# Edits to a nanobody against a reverse transcriptase-like protein

The target was a reverse transcriptase-like protein from Nostocaceae.

Target sequence: MHYYSHPGFNHISSSQVTVYCYAISKKNPGWSIAATYNLDRKILATTRQYLGDVPKNIAEYHSIILGLKKSQELNFRNVMLCSNNLRVINQLQGFGEVDDLALMPLYHQVILLLSRFQFYKLEYRSWSEMKVMFSTILDMTEK

Starting nanobody, numbered sequentially along the chain: DVQLVESGGGLVQPGGSLRLSCAASESIFGLGLMAWYRQGPGEQRELVAVIQRSGNTIYADSVKGRFTISRDNAKNMVYLLMSNLRPEDTAVYYCNRFQIGPWGQGTQVTVSS

Folding the sequences together gives this model.
């Protein structure tokens, strides 16, 4: 049983979403995918973008942009962003530098998108958890 | 722990300038992103500017071209040079990592005609 969260900065809101972001790059075509869930674990939206043959980090940043834009479009103010890419999570948390010229504009866009939310959190998720969240989308993109 | 000290705020006329300073502990400052936020009366806290350890910067549209964020990694200091100040820039200014976390006391900036 959980009692209290940390004092001070806890935001309790029914307007929170969890966004799972992933990129498919093992096969052509490559895709960026985001899935948005409410607190009751019901899917609210799925978004995908065909990118062709792009580097994995590029596709993963695009998947984050898709998810954050959809969450903002749906008028959610609080977001938990989940990814299985620890490097991207670390970069967005400031523990890794982004100095790749192709990646820099996407990184800037994500930083600005995150800043528009009232509350956001970045979390790593294992591939096994991520796969469950995308099962319907993965079937659709492989057809 | 709370190891953030913001300073440099004050009362200034529209069009004026101020330079804010932030002393942060190594555990907060480290290799991470540092940011300035502000909170106006009755408003929610909003991002003003972000700076990477390398010096790369990102600005909110409302302050782009008027404010300059900088950092001194050797001294664990972050600065915000504010120019051409407007009444809507009136707020308590906070520095922190680019993430939700413990906040300092902030420093009040009041732009009054």
């Amino acid at each position: 049983m959980h009692y209290y969260s940390h004092p001070g900065f806890n935001h309790i809101s029914s307007s929170q979403v969890t966004v799972y972001c992933y990129a498919i790059s093992k096969k052509n075509p490559g895709w960026s995918i985001a899935a948005t869930y409410n607190l009751d674990r019901k899917i609210l939206a799925t978004t995908r973008q065909y990118l062709g043959d792009v580097p994995k980090n590029i596709a993963e940043y695009h998947s984050i942009i898709l998810g954050l834009k959809k969450s903002q479009e749906l008028n959610f103010r609080n977001v938990m962003l989940c990814s299985n890419n620890l490097r991207v999570i670390n970069q967005l948390q400031g523990f890794g530098e982004v100095d790749d010229l192709a990646l820099m504009p996407l990184y800037h866009q994500v930083i600005l998108l995150l800043s528009r939310f009232q509350f956001y959190k970045l979390e790593y998720r294992s591939w096994s958890e991520m796969k469950v969240m995308f099962s319907t989308i993965l079937d659709m993109t492989e057809k | 722990d709370v190891q953030l000290v913001e300073s440099g705020g004050g009362l200034v006329q529209p069009g004026g300038s101020l330079r804010l300073s932030c002393a942060a502990s190594e555990s907060i400052f480290g290799l991470g992103l540092m940011a300035w936020y502000r909170q106006g009366p009755g408003e929610q806290r909003e991002l003003v500017a972000v700076i990477q350890r390398s010096g790369n910067t990102i600005y909110a549209d409302s302050v782009k071209g008027r404010f300059t964020i900088s950092r001194d990694n050797a001294k664990n200091m972050v600065y915000l040079l504010m120019s051409n100040l407007r009444p809507e820039d009136t707020a308590v200014y906070y520095c922190n990592r680019f993430q939700i976390g413990p906040w300092g006391q902030g420093t009040q900036v009041t732009v009054s005609s």

All structures and changes in binding were computed, and none was measured.

## R97F

The first variant replaced the binder's Arg97, a CDR3 residue that grazed target Phe95, with phenylalanine. After R97F, the binder was predicted to bind far more loosely. No reliable complex emerged, and so faint a contact did not explain the loss.

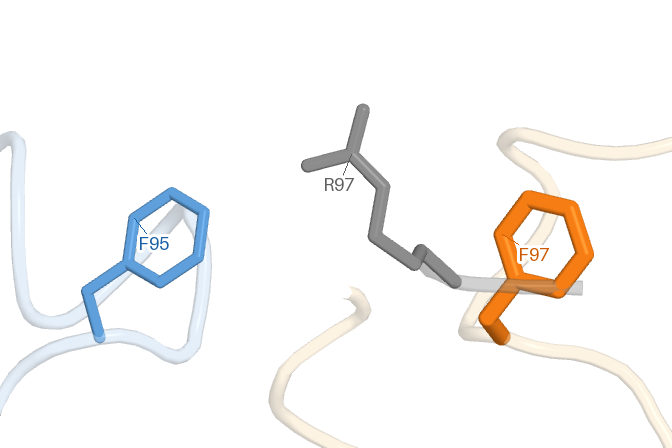
R97F near target Phe95, with the old side chain gray, the new one orange and the target's residues blue. Each close-up shows one of several predicted models, with close polar atoms joined by dashes; a bond that most other predictions lack is treated as absent in the text.

## L33Y and N56D

In the binder, CDR1 Leu33 rested against target Gly94, while CDR2 Asn56 brushed target Val98 and Met104. The computed outcome of L33Y with N56D was strongly negative for binding. The variant could not be placed with confidence; a bulky ring, a new negative charge or both may have been responsible.

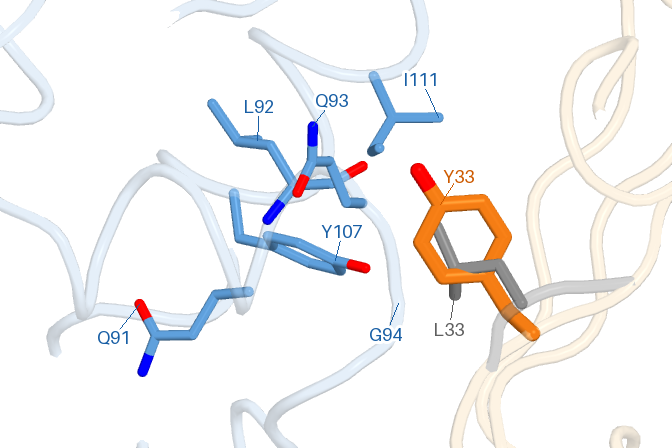
L33Y laid onto the parent's pose, with target Gln91, Leu92, Gln93, Gly94, Tyr107 and Ile111.

## G32A and L33S

These CDR1 edits altered Gly32, which skimmed target Gly94, and Leu33, which lay against it. Relative to the parent sequence, the variant was predicted to bind far worse. Its position on the target was uncertain. Alanine may have restricted the loop, or serine may have offered too little nonpolar surface.

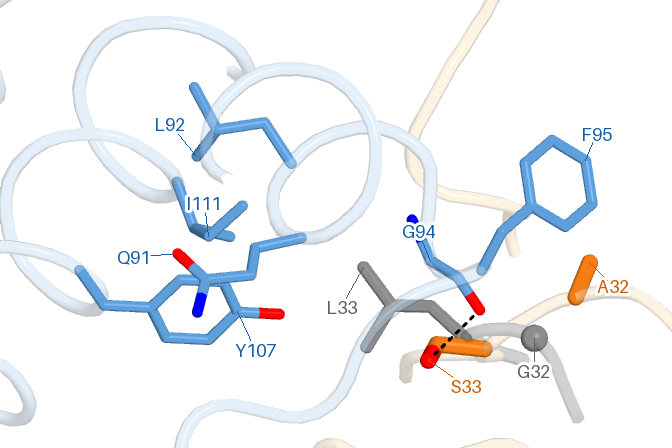
G32A and L33S with target Gln91, Leu92, Gly94, Phe95, Tyr107 and Ile111.

## L31Y and I58V

The binder's Leu31, in CDR1, made marginal contact with target Gly94, and Ile58, in CDR2, sat against His108, Ile111 and Leu112 of a target helix. Per the model, L31Y with I58V probably enhanced recognition of the target, and this variant became the parent sequence.

Tyr31 brushed target Phe95, while Val58 kept the helix contacts and added Tyr107. Binder Leu33 reached target Gln93, and binder Gln52 met target Gly94 and hydrogen-bonded to the Gln91 backbone. Binder Ser54 lost its hydrogen bond to target Glu97, and binder Ile100 left target Phe119. The smaller valine may have let the binder settle differently, although neither edit was tested alone.

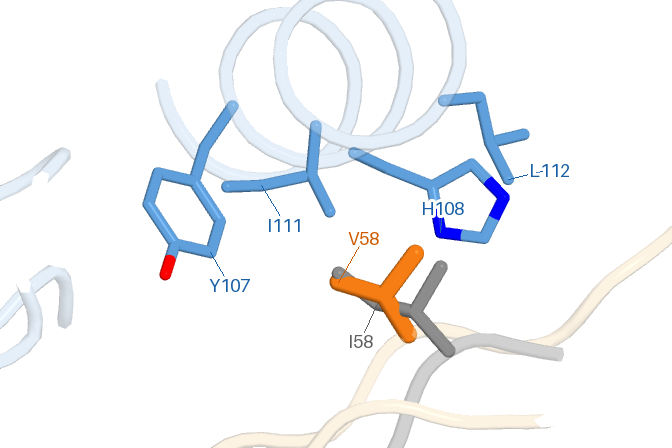
I58V with target Tyr107, His108, Ile111 and Leu112.

## Y31S and R53K

Both edited binder residues bordered target Phe95, Tyr31 lightly and CDR2 Arg53 more closely. Against the parent sequence, Y31S with R53K was predicted to give a poorer binder. Neither new residue held a lasting contact, and binder Gln52 lost a hydrogen bond to the target's Gly96 backbone. Leaving the Phe95 ring less covered was a plausible cause.

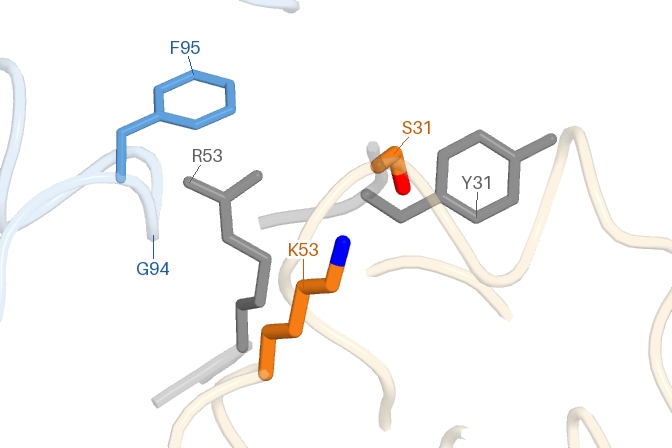
Y31S and R53K with target Gly94 and Phe95.

## R53I and N56Y

Within CDR2, Arg53 lay against target Phe95, and Asn56 by now hydrogen-bonded to the backbone of target Val98. After R53I and N56Y, the binder was expected to bind more tightly, and both edits were carried forward.

Ile53 retained the Phe95 contact and formed a backbone-to-backbone hydrogen bond with target Gly94. Tyr56 nestled against target Met104, Tyr107 and His108, also hydrogen-bonding to the histidine, while binder Gln52 lost its packing against Tyr107. Isoleucine plausibly suited the nonpolar Phe95 ring, and tyrosine brought both a broad face and a hydroxyl to the helix. Their separate contributions remained unknown.

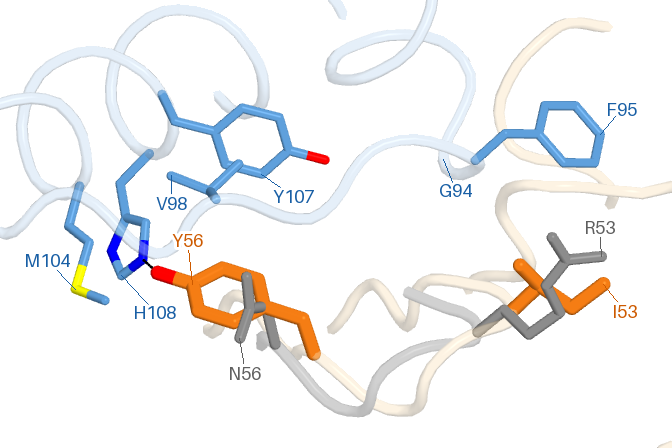
R53I and N56Y with target Gly94, Phe95, Val98, Met104, Tyr107 and His108.

## F29V and V50A

The binder's Phe29, in CDR1, grazed target Phe95, and Val50, in CDR2, pressed against target Ile111. The computed outcome of F29V with V50A was roughly flat for binding, so the parent sequence was kept. Val29 still brushed Phe95, but Ala50 only just reached Ile111. Binder Leu33 exchanged its packing against target Gln93 for a hydrogen bond between their backbones, which may have offset the loss.

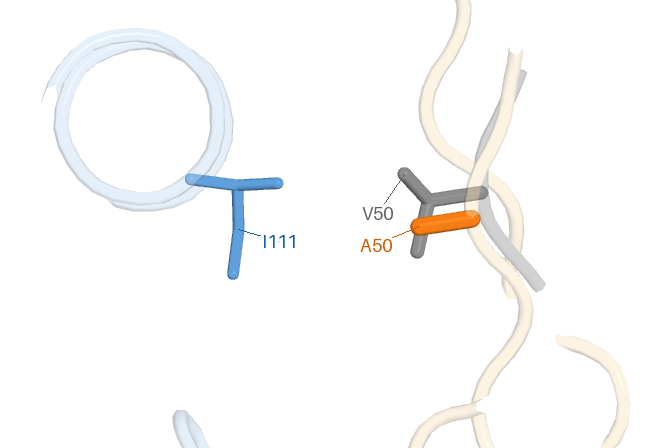
V50A with target Ile111.

## G30S

The CDR1 residue Gly30 lay at the fringe of target Phe95. Relative to the parent sequence, G30S was predicted to bind worse. Serine made the same faint contact, leaving the decline unexplained, although the loop may have preferred glycine's flexibility.

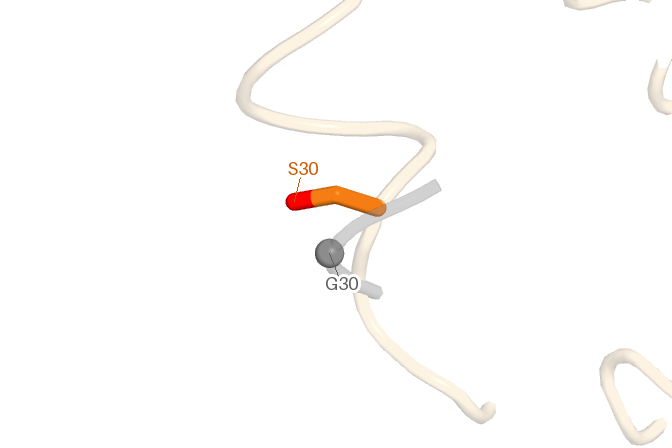
G30S, with no target residue close enough to be drawn.

## G32M

The binder's Gly32 skimmed Gln93, Gly94 and Phe95 of the target. Per the model, G32M probably impaired recognition severely. No dependable binding arrangement was found, suggesting that a long side chain crowded the target or distorted CDR1.

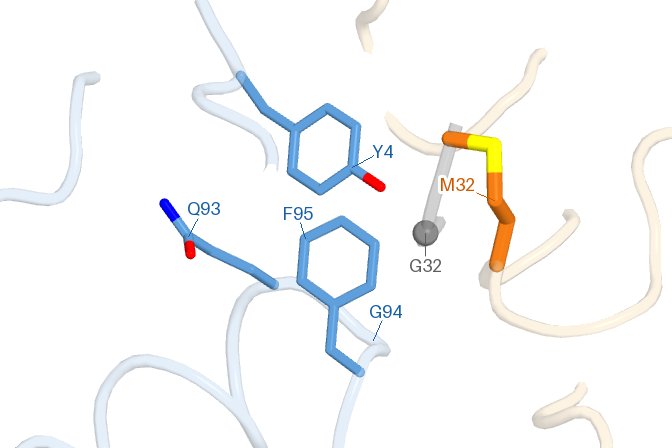
G32M with target Tyr4, Gln93, Gly94 and Phe95.

## F98S

In CDR3, Phe98 lay against target Ile111, Leu114, Ser115 and Tyr120. Against the parent sequence, F98S was predicted to give a much poorer binder. The complex could not be modelled confidently, presumably because a small polar residue could not replace the ring on this largely hydrophobic patch.

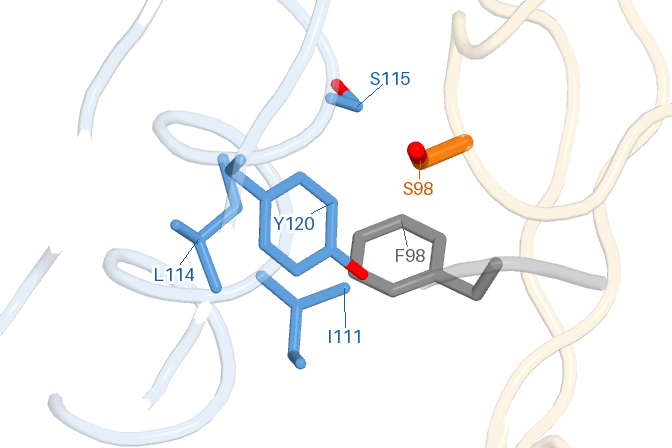
F98S with target Ile111, Leu114, Ser115 and Tyr120.

## G32V

This edit put a branched side chain at binder Gly32, beside target Gln93, Gly94 and Phe95. After G32V, the binder was predicted to bind far more loosely, and it found no reliable placement. Valine thus fared like methionine, and like alanine in its paired variant, suggesting a need for glycine's small size or backbone freedom.

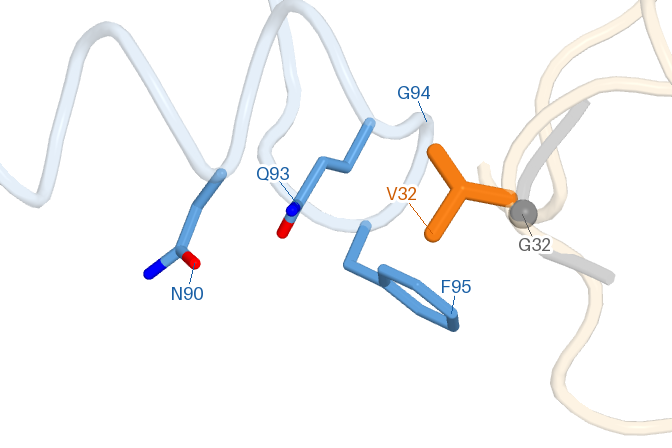
G32V laid onto the parent's pose, with target Asn90, Gln93, Gly94 and Phe95.

## T57P

The CDR2 residue Thr57 made only glancing contact with target His108. The computed outcome of T57P was positive for binding, and the variant became the parent sequence. Pro57 was equally peripheral, but binder Gln52 regained its packing against target Tyr107. Because proline restricts the backbone, it may have steadied the segment that presented Tyr56 and Val58 to the helix.

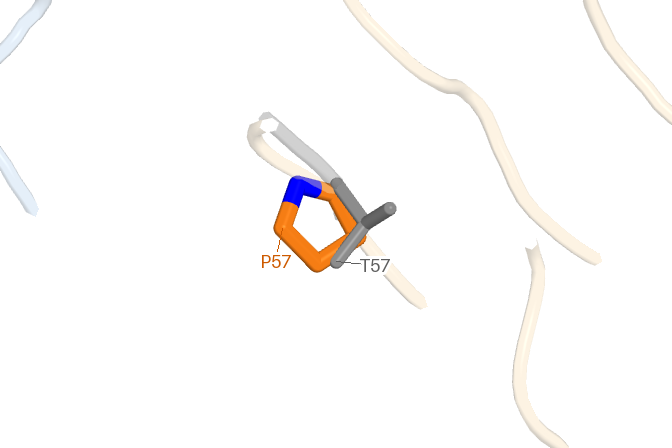
T57P, with no target residue close enough to be drawn.

## F98Y

This edit added a hydroxyl to binder Phe98, whose ring met target Ile111, Leu114, Ser115 and Tyr120. Relative to the parent sequence, F98Y was expected to bind far worse.

Tyr98 hydrogen-bonded to the backbone of target Ile111 and Ser115 and still lay against Ser115 and Tyr120, but no longer against Ile111 or Leu114. Binder Gln52, Ile53 and Gln99 also lost their packing against target Tyr107, Phe95 and Ser115, respectively. Accommodating the hydroxyl may have displaced the ring and shifted the binder, at a cost the new bonds did not repay.

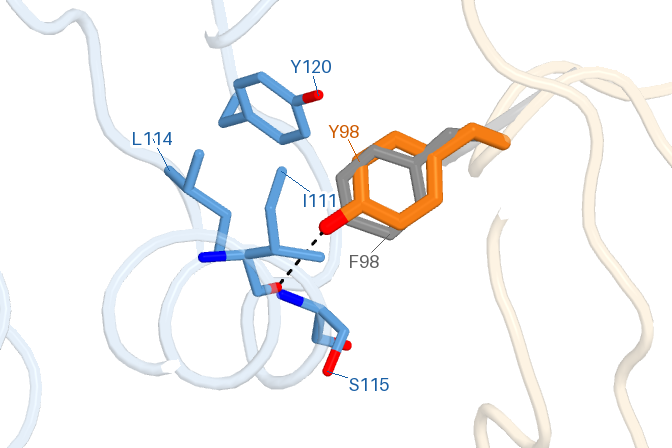
F98Y with target Ile111, Leu114, Ser115 and Tyr120.

## V50Y

The binder's Val50 rested on target Ile111. Per the model, V50Y probably impaired recognition greatly. No trustworthy complex was obtained. Since alanine had been tolerated here alongside F29V, the likeliest explanation was a lack of room for the ring.

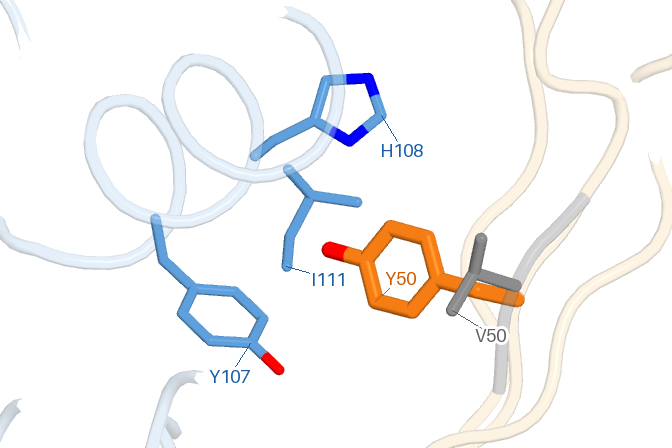
V50Y with target Tyr107, His108 and Ile111.

## P57N and V58N

The binder's Pro57 brushed target His108, and Val58 sat against target Tyr107, His108, Ile111 and Leu112. Against the parent sequence, P57N with V58N was predicted to give a far poorer binder. Its placement was unresolved. Losing proline's rigidity, setting a polar amide against hydrophobic residues, or both could have accounted for this.

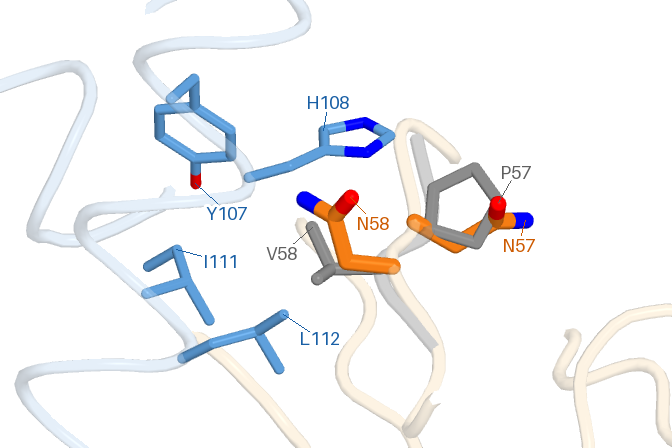
P57N and V58N laid onto the parent's pose, with target Tyr107, His108, Ile111 and Leu112.

## The final design

The best design carried L31Y, R53I, N56Y, T57P and I58V. It was predicted to bind far better than the starting nanobody, with moderate confidence in the modelled interface.

Final sequence: DVQLVESGGGLVQPGGSLRLSCAASESIFGYGLMAWYRQGPGEQRELVAVIQISGYPVYADSVKGRFTISRDNAKNMVYLLMSNLRPEDTAVYYCNRFQIGPWGQGTQVTVSS

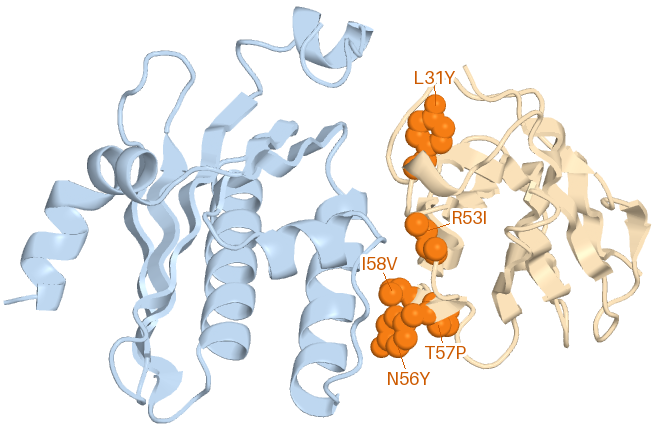
The final complex, with the target pale blue, the binder pale orange and the side chains that differ from the start as orange spheres.

## What the target wanted from a binder

Along the target surface spanning Met104 to Tyr120, the predictions favored closely fitted, mostly nonpolar side chains. Binder position 98 needed phenylalanine, position 58 suited valine, and position 50 took a small residue. Tyrosine at 56 combined packing with a hydrogen bond to target His108, and proline was preferred beside it at 57. Binder Leu47 and Gln99, never edited, flanked target Ser115, with Gln99 hydrogen-bonding to the backbone of target Leu114 and Phe117.

At target Gln91 to Gly96, the predictions favored a close approach with hydrogen bonds to the backbone, supplied by binder Leu33, Gln52 and Ile53. They also favored glycine at binder positions 30 and 32, and arginine at 97. The preferences at 31, 33, 53, 56 and 58 rested on paired edits and were less certain.

The changes to avoid, by these predictions, were a side chain at binder position 32, a bulky ring at 50, serine or tyrosine at 98, and possibly a polar residue at 58.